# A helical minibinder against archaeal prefoldin subunit alpha

The starting design is a 63-residue minibinder whose two helices lie against its target, archaeal prefoldin subunit alpha.

Target: MPDIRQRVEEDRGLLKKIQMVIPGYRGYRIREDLRDSDKMLRMELAKKLALQRKQLEESREEIVQSMPMSKSLVAIGGVISQYKKVEGVMVHSDSGYSGFAADVQFKQEEMNQLYDYDISILENIQFIDQAIGELRSAITGEQDAEIKSSVKAVKMRLTGLEEKFAKRQAVISGTGL

Starting design: MSKKEKKEKKKLKKRLIKIKDEALDLYDDIKDFLRKHGKDTSKVNEIFEDFFDIFQSIWKKLS

Co-folded model of the target and the binder:
């Protein structure tokens, strides 16, 4: 299995495109750095999600004006609510967990798992950005079926991101061992 | 369609939009309440999707 440093180089295009920094090898391996690295990543993720939520809120306002009876107004509202929940979980995960396993250093396998979860979360963020672009185009064309499809894509990716984040936090806290 | 009929239809459509806007606001407020108290919102989403099916059906009848 490739070293995490090599994997970071392979994923550099994704990391640059979404303008995020994933903790390096030391950030997950060394326990005194782990809390700061986890917190920094979670705050950055919450910021990215809040920007996507704002874009969805703006899109919903556009649908209200152009397609006032669209069922998508309800579907988008559900996704916006899910965003608010996930953002809150990310911001408050320190207070929601019993802390991390202070005396346990992660093995290479656990660091690879954490890296995989981080990359999967970022890939979901990228795909959501694409789906929001498709949503905006569908709204301009007043294509309700394409609006529904794009909202479903955002929901699916956000749900996947939420699941990966939960698994990530379980590894960090030691409850997933 | 007569001028009078078009005017009456437009008035009914405006009333339907007003009711829909209030329903959408209530939907958002109920979800915010449930989320703040750590409760699931999925059932509320399903109920309000059914409401909007009804609104769409009425809107289509007025078209």
């Amino acid at each position: 299995m490739p070293d995490i440093r090599q994997r970071v180089e392979e994923d550099r295009g994704l990391l640059k495109k979404i303008q995020m920094v994933i903790p390096g090898y030391r950030g997950y391996r060394i326990r005194e750095d782990l809390r700061d690295s986890d917190k920094m990543l979670r705050m950055e993720l919450a910021k990215k999600l809040a920007l996507q939520r704002k874009q969805l809120e703006e899109s919903r306002e556009e649908i209200v004006q152009s397609m006032p009876m669209s069922k998508s107004l309800v579907a988008i509202g559900g996704v916006i609510s899910q965003y608010k929940k996930v953002e809150g979980v990310m911001v408050h995960s320190d207070s929601g967990y019993s802390g991390f396993a202070a005396d346990v250093q992660f093995k290479q396998e656990e660091m690879n798992q954490l890296y995989d979860y981080d990359i999967s979360i970022l890939e979901n963020i990228q795909f959501i950005d694409q789906a929001i672009g498709e949503l905006r185009s569908a709204i301009t064309g007043e294509q309700d079926a394409e609006i529904k499809s794009s909202v479903k894509a955002v929901k699916m990716r956000l749900t996947g991101l939420e699941e990966k984040f939960a698994k990530r936090q379980a590894v960090i806290s030691g409850t997933g061992l | 369609m007569s001028k009078k009929e078009k005017k009456e239809k437009k008035k009914l459509k405006k009333r339907l939009i007003k009711i829909k806007d209030e329903a959408l606001d209530l939907y958002d407020d109920i979800k915010d309440f449930l989320r703040k108290h750590g409760k699931d919102t999925s059932k509320v989403n399903e109920i309000f999707e059914d409401f909007f099916d009804i609104f769409q059906s009425i809107w289509k009848k007025l078209s």

At one end of the site, the binder's Leu16, Ile17, Lys20, Gln56 and Trp59 surround a target loop carrying Pro68 and Met69. In the middle, its Leu24, Tyr27, Phe48 and Phe52 cover a helical patch around the target's Leu73 and Val74. Binder Asp28, Asp32 and Asp53 form salt bridges with target Arg60, Lys84 and Lys71, respectively.

All structures here are modeled, and every effect on binding is a prediction rather than a measurement. Each trial makes substitutions in the template, the best binder so far.

## 1. Leucine 24 to glutamine, phenylalanine 48 to methionine

Leu24 rests against the target's Arg60 and Leu73, and Phe48 against its Val74. The pair of substitutions is predicted to weaken affinity greatly. No reliable bound arrangement emerges. A polar amide may suit this nonpolar patch poorly, though the loss of the aromatic ring could also matter.

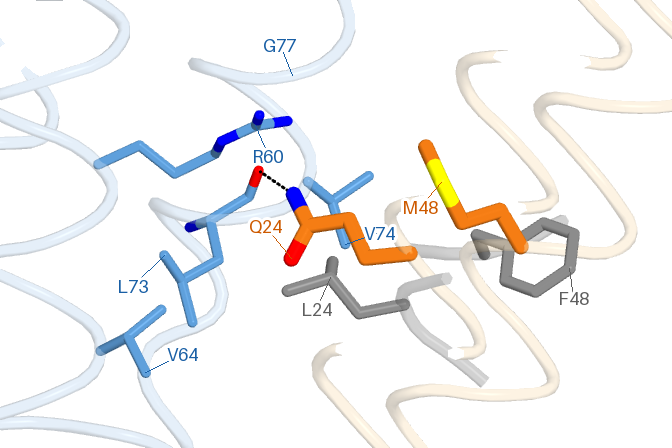
Gln24 and Met48 near target Arg60, Leu73 and Val74, with old side chains gray, new ones orange and target residues blue. Dashes in these pictures mark polar contacts in a single prediction; the text counts only contacts that most of the models share.

## 2. Lysine 10 to glutamate, lysine 20 to arginine

Lys10 has no lasting contact, while Lys20 lies against the target's Pro68 and Met69 and hydrogen-bonds to the Pro68 backbone. With these substitutions, binding would probably be about the same, so the template stands. Arg20 keeps the hydrogen bond and the Met69 contact, and Glu10 stays clear. Binder Phe55 and Trp59 gain contacts with the loop, perhaps offset as Leu24 leaves target Arg60 and Gln56 loses its backbone hydrogen bond.

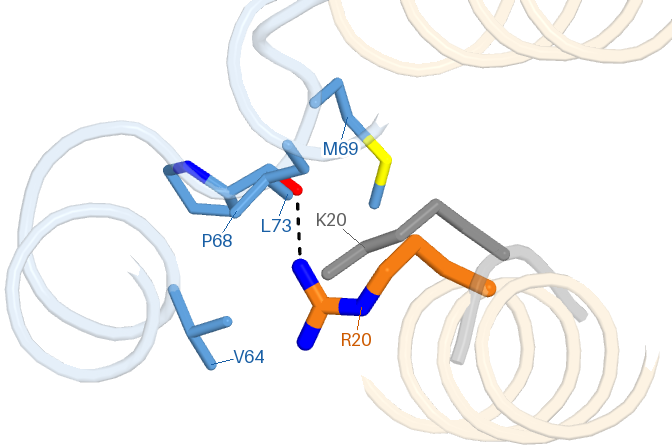
Lysine 20 to arginine, beside target Val64, Pro68, Met69 and Leu73.

## 3. Lysine 20 to arginine, threonine 41 to aspartate

Lys20 holds the target's Pro68–Met69 loop, and Thr41, in the binder's own loop, grazes target Ser81. Following these substitutions, the target is expected to be bound better, and the variant becomes the template.

Arg20 retains the backbone hydrogen bond, and Asp41 makes no lasting contact. Binder Phe52 and Phe55 now reach target Met69, and Trp59 reaches Pro68, although Lys31 and Gln56 lose backbone hydrogen bonds. Since Arg20 brought no gain alongside Glu10, its partner seems to matter. Aspartate may complement the basic site from a distance.

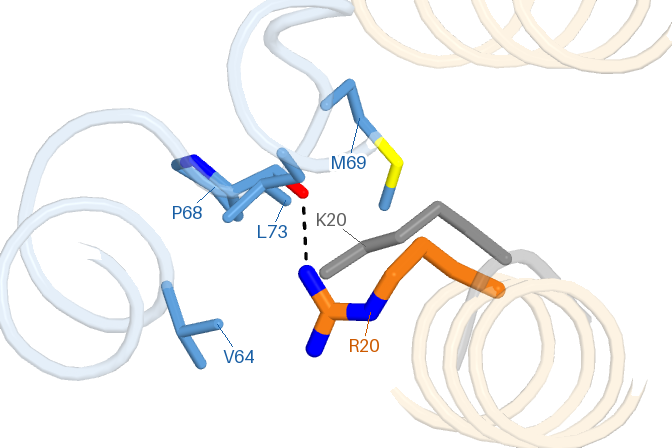
Arginine replacing lysine 20, with target Val64, Pro68, Met69 and Leu73.

## 4. Leucine 16 to isoleucine, glutamate 49 to aspartate

Leu16 touches the target's Met69, and Glu49 lies along its Lys71 and Val74. The variant's computed affinity falls far below the template's. Ile16 still meets Met69, but Asp49 only brushes Val74, and binder Tyr27 loses its hydrogen bond to that residue. Aspartate keeps the charge but may lack the necessary reach.

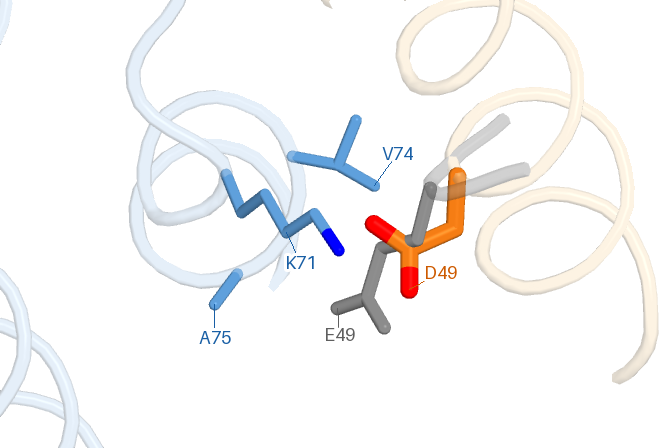
Glutamate 49 to aspartate, near target Lys71, Val74 and Ala75.

## 5. Leucine 16 to alanine, lysine 31 to arginine

Leu16 leans on the target's Met69, and Lys31 on its Ser81. This variant is probably a much worse binder. Ala16 hardly reaches Met69. Arg31 hydrogen-bonds to the target's Gly77 backbone but brings positive charge near Arg60, and binder Asp32 loses its salt bridge. Reduced nonpolar contact and charge repulsion may both contribute.

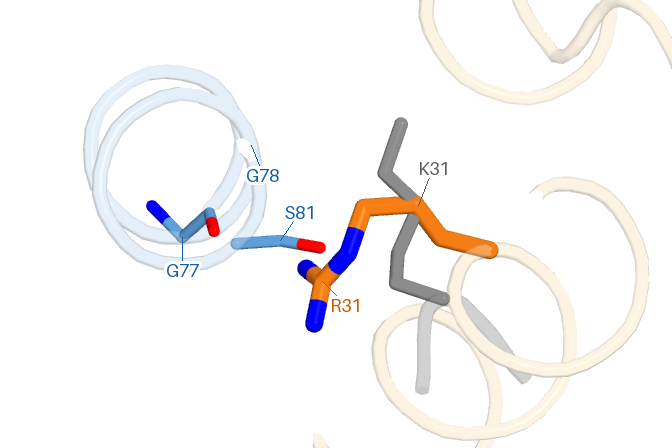
Lysine 31 to arginine, beside target Gly77, Gly78 and Ser81.

## 6. Aspartate 32 to serine, phenylalanine 52 to methionine

Asp32 pairs with the target's Lys84, while Phe52 spans its Met69, Lys71, Leu73 and Val74. Predicted affinity after these substitutions stands below the template's. Ser32 cannot form the salt bridge, and Met52 gains target Ser70 but gives up Leu73. A flexible chain may fill this space less well than a flat ring, though the lost charge could equally be responsible.

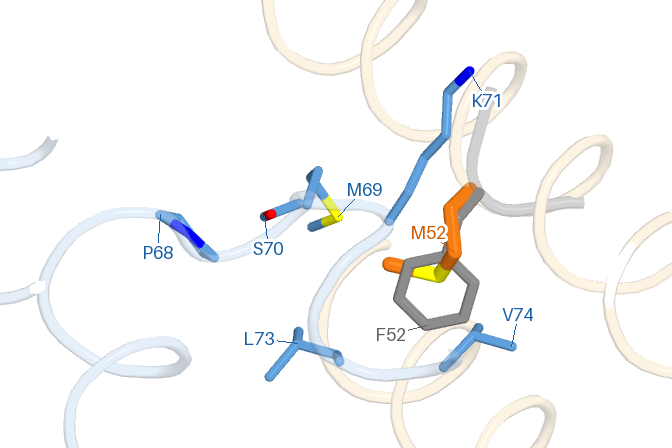
Phenylalanine 52 to methionine, against the target stretch from Pro68 to Val74.

## 7. Aspartate 28 to tyrosine, phenylalanine 55 to lysine

Asp28 forms a salt bridge with the target's Arg60, and Phe55 covers its Met69. These substitutions are predicted to weaken affinity sharply. Tyr28 hydrogen-bonds to Arg60 and touches target Gly77, and Lys55 still meets Met69, but the binder shifts and loses its bridge to Lys84. Trading an acid for a bulky ring and adding a base probably both sit badly with a positive surface.

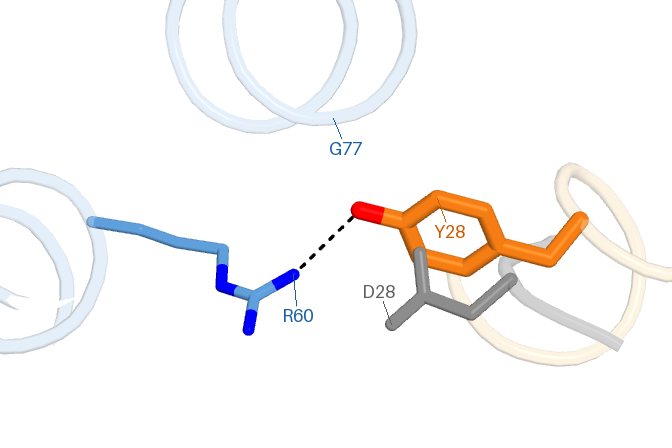
Aspartate 28 to tyrosine, near target Arg60 and Gly77.

## 8. Leucine 24 to alanine, arginine 35 to lysine

Leu24 contacts the target's Arg60 and Leu73, and Arg35 lies against its Lys84 and Lys85 despite their like charge. If both were replaced, binding would probably be severely compromised. The model finds no convincing placement. Lysine preserves the charge at 35, so a gap left by alanine is the likelier, though unproven, cause.

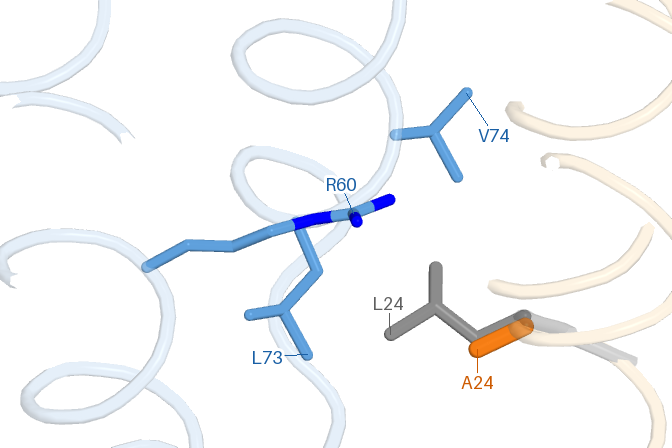
The leucine 24 to alanine variant, overlaid on the template's pose, near target Arg60, Leu73 and Val74.

## 9. Leucine 24 to methionine, phenylalanine 52 to isoleucine

Leu24 and Phe52 both touch the target's Leu73, with Phe52 also covering Met69, Lys71 and Val74. Following these substitutions, the target is expected to be bound far less well. Met24 trades Arg60 for Val74, and Ile52 keeps only Lys71. Both remain hydrophobic, which suggests that shape matters here as well.

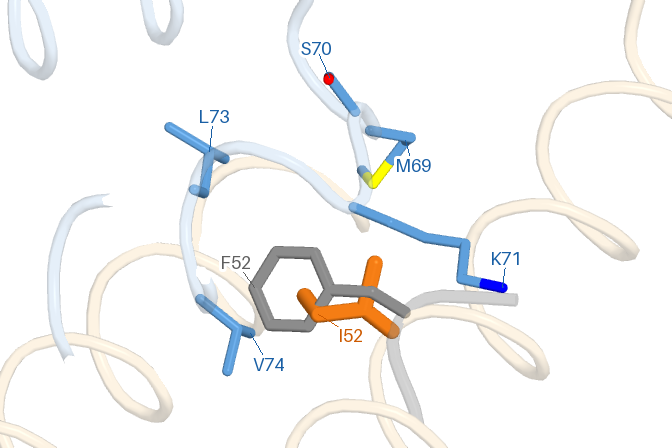
Phenylalanine 52 to isoleucine, beside target Met69, Lys71, Leu73 and Val74.

## 10. Tyrosine 27 to leucine, asparagine 45 to glutamine

Tyr27 lies over the target's Val74 and Gly77 and hydrogen-bonds to the backbone at Val74 and Gly78, an area Asn45 only skims. The variant's computed affinity drops steeply. Its position on the target is uncertain. Glycines leave the helix backbone accessible, and leucine has neither a flat ring to lie there nor a hydroxyl to bond with it.

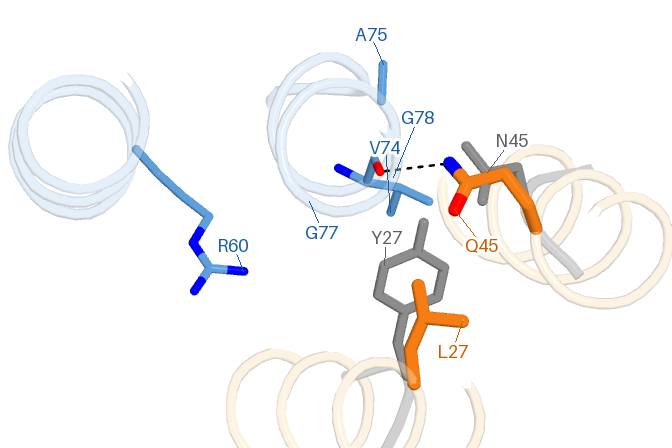
Leu27 and Gln45 near target Val74, Ala75, Gly77 and Gly78.

## 11. Tyrosine 27 to histidine, phenylalanine 52 to tyrosine

Tyr27 and Phe52 flank the target's Val74. This variant is probably a far poorer binder. No dependable complex is obtained, although both positions remain aromatic. Histidine may fall short of the target backbone, while a hydroxyl at 52 may crowd a largely nonpolar space.

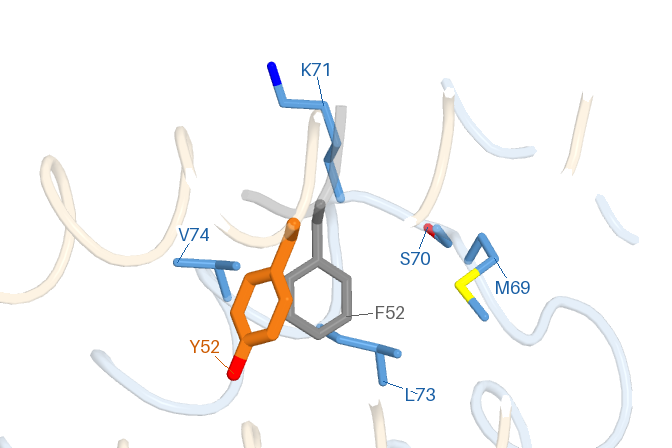
Phenylalanine 52 to tyrosine, near target Met69, Lys71, Leu73 and Val74.

## 12. Aspartate 28 to glutamine, glutamine 56 to tyrosine

Asp28 pairs with the target's Arg60, and Gln56 touches its Met69. Predicted affinity after these substitutions stands far below the template's. The binder has no well-defined placement. Glutamine removes the charge that complements Arg60, and tyrosine may be too large beside the loop, but the effects cannot be separated.

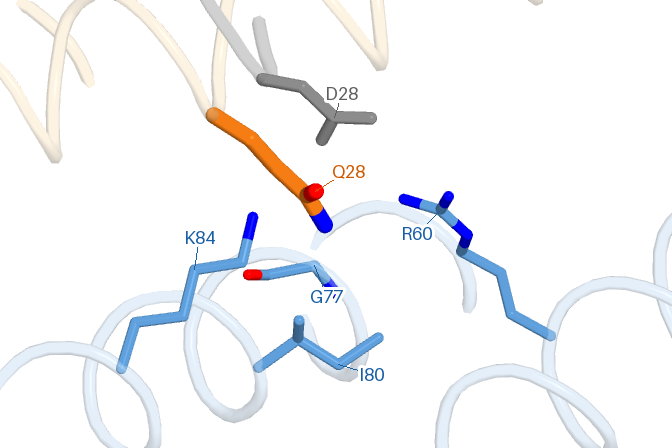
Aspartate 28 to glutamine, with target Arg60, Gly77, Ile80 and Lys84.

## 13. Tyrosine 27 to phenylalanine, phenylalanine 55 to tyrosine

Tyr27 bonds to the target's helix backbone, and Phe55 rests on its Met69. Moving the hydroxyl between them is predicted to weaken affinity. Phe27 holds no lasting contact, suggesting that the hydroxyl secures the ring. Tyr55 hydrogen-bonds to the target's Pro68 backbone, but it leaves Met69, as do binder Leu16 and Arg20.

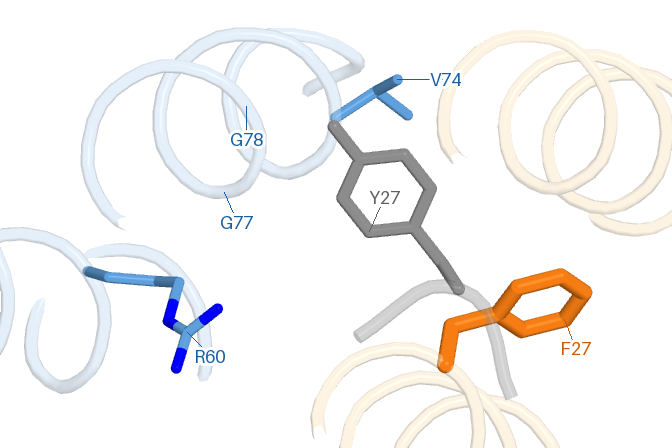
Tyrosine 27 to phenylalanine, near target Arg60, Val74, Gly77 and Gly78.

## 14. Aspartate 28 to glutamate, phenylalanine 55 to methionine

Asp28 bridges to the target's Arg60, and Phe55 adjoins its Met69. With these substitutions, binding would probably suffer. Both interactions survive, yet binder Leu24, Lys31 and Asp32 lose their contacts with target Arg60, Ser81 and Lys84. The longer acid may nudge the first helix away.

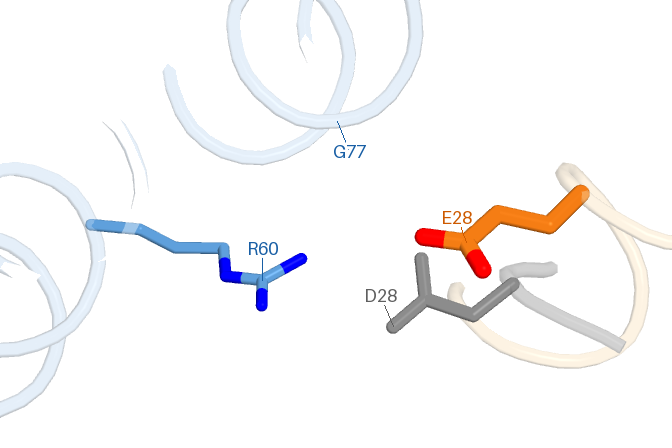
Aspartate 28 to glutamate, beside target Arg60 and Gly77.

## 15. Tryptophan 59 to phenylalanine, lysine 61 to leucine

Trp59 covers the target's Pro68 and Met69, while Lys61 has no lasting contact. Following these substitutions, much weaker binding is expected. Phe59 touches the same residues and Leu61 stays clear, but binder Leu16 and Arg20 lose Met69. The larger indole may help keep the loop enclosed.

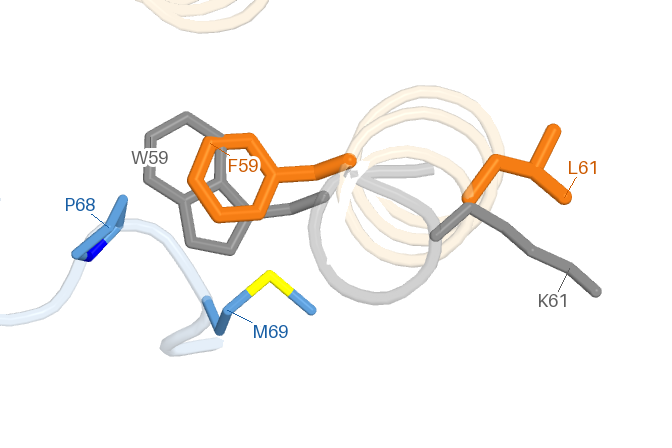
Tryptophan 59 to phenylalanine and lysine 61 to leucine, with target Pro68 and Met69.

## 16. Leucine 24 to valine, aspartate 32 to serine

Leu24 meets the target's Arg60 and Leu73, and Asp32 its Lys84. The variant's computed affinity declines markedly. Val24 only grazes Arg60, and Ser32 has no lasting partner. Shortening both side chains apparently loosens the first helix's hold.

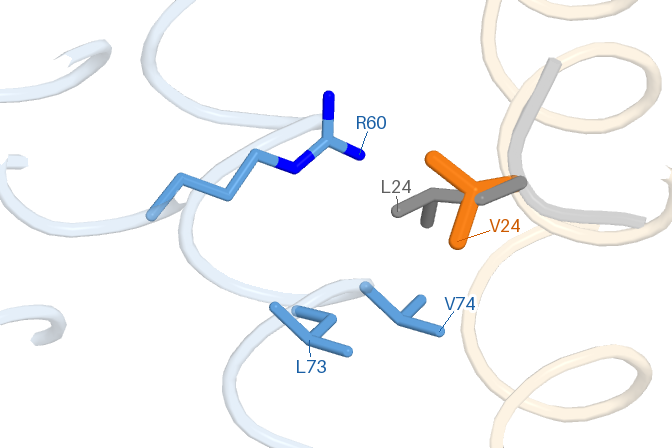
Leucine 24 to valine, near target Arg60, Leu73 and Val74.

## 17. Lysine 31 to leucine, serine 42 to aspartate

Lys31 rests against the target's Ser81, and Ser42, in the binder's loop, has no lasting contact. This variant is probably a better binder and becomes the template. Leu31 keeps the Ser81 contact and Asp42 gains none, so contacts do not explain the improvement. Both substitutions make the binder less positive, which may suit this basic site, and which also fits the poor prediction for the Arg31 variant.

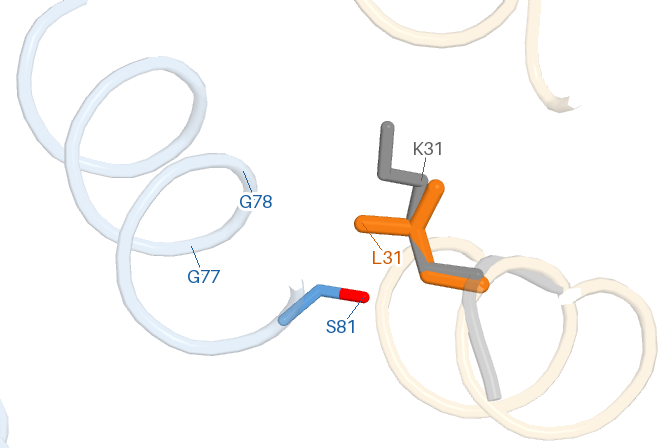
Lysine 31 to leucine, beside target Gly77, Gly78 and Ser81.

## 18. Tyrosine 27 to asparagine, glutamate 49 to aspartate

Tyr27 bonds to the target's backbone at Val74 and Gly78, and Glu49 lies along its Lys71 and Val74. Predicted affinity after these substitutions stands far below the template's. Both shorter residues make only glancing contact, and binder Phe48 also loses Val74. Polarity without reach seems insufficient here.

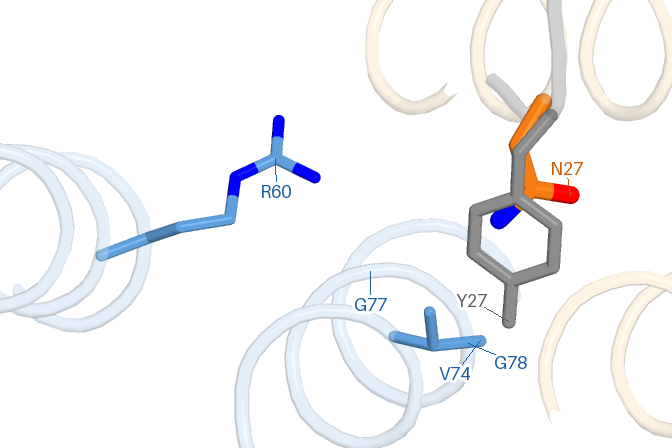
Tyrosine 27 to asparagine, near target Arg60, Val74, Gly77 and Gly78.

## The final design

The best design is the template from trial 17: MSKKEKKEKKKLKKRLIKIRDEALDLYDDILDFLRKHGKDDDKVNEIFEDFFDIFQSIWKKLS

It carries Arg20, Leu31, Asp41 and Asp42. Its interface is modeled with confidence, and it is predicted to bind far better than the starting design.

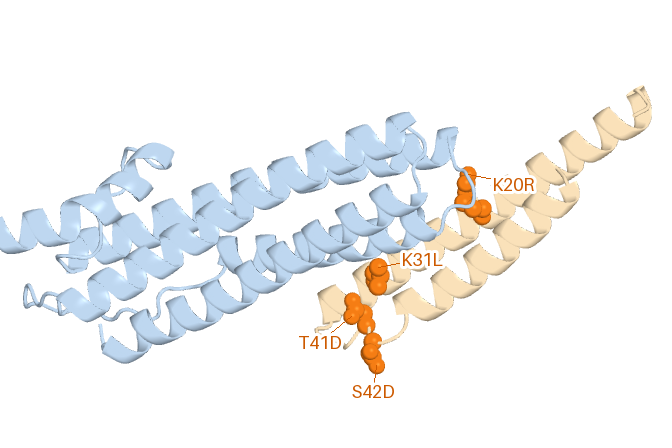
The final complex, with the target pale blue, the binder pale orange and the side chains that differ from the start as orange spheres.

## What the target wants

Because substitutions came in pairs, preferences at single positions are inferences. The predictions favor a closely fitted center: binder Leu24 against target Arg60 and Leu73, Phe48 and Phe52 around Val74, and Tyr27 with both its ring and its hydroxyl at the glycine-bearing helix. They favor enclosing the target's Pro68–Met69 loop with Leu16, Phe55 and Trp59, with arginine or lysine at 20 bonding to its backbone.

Around this center, the predictions favor aspartates at 28, 32 and 53 facing target Arg60, Lys84 and Lys71, and the longer glutamate at 49. Leucine at 31 and acids in the binder's loop accompany the gains. They disfavor shrinking or reshaping the central side chains, even conservatively, removing the acids that form salt bridges, and bringing more positive charge toward this basic surface.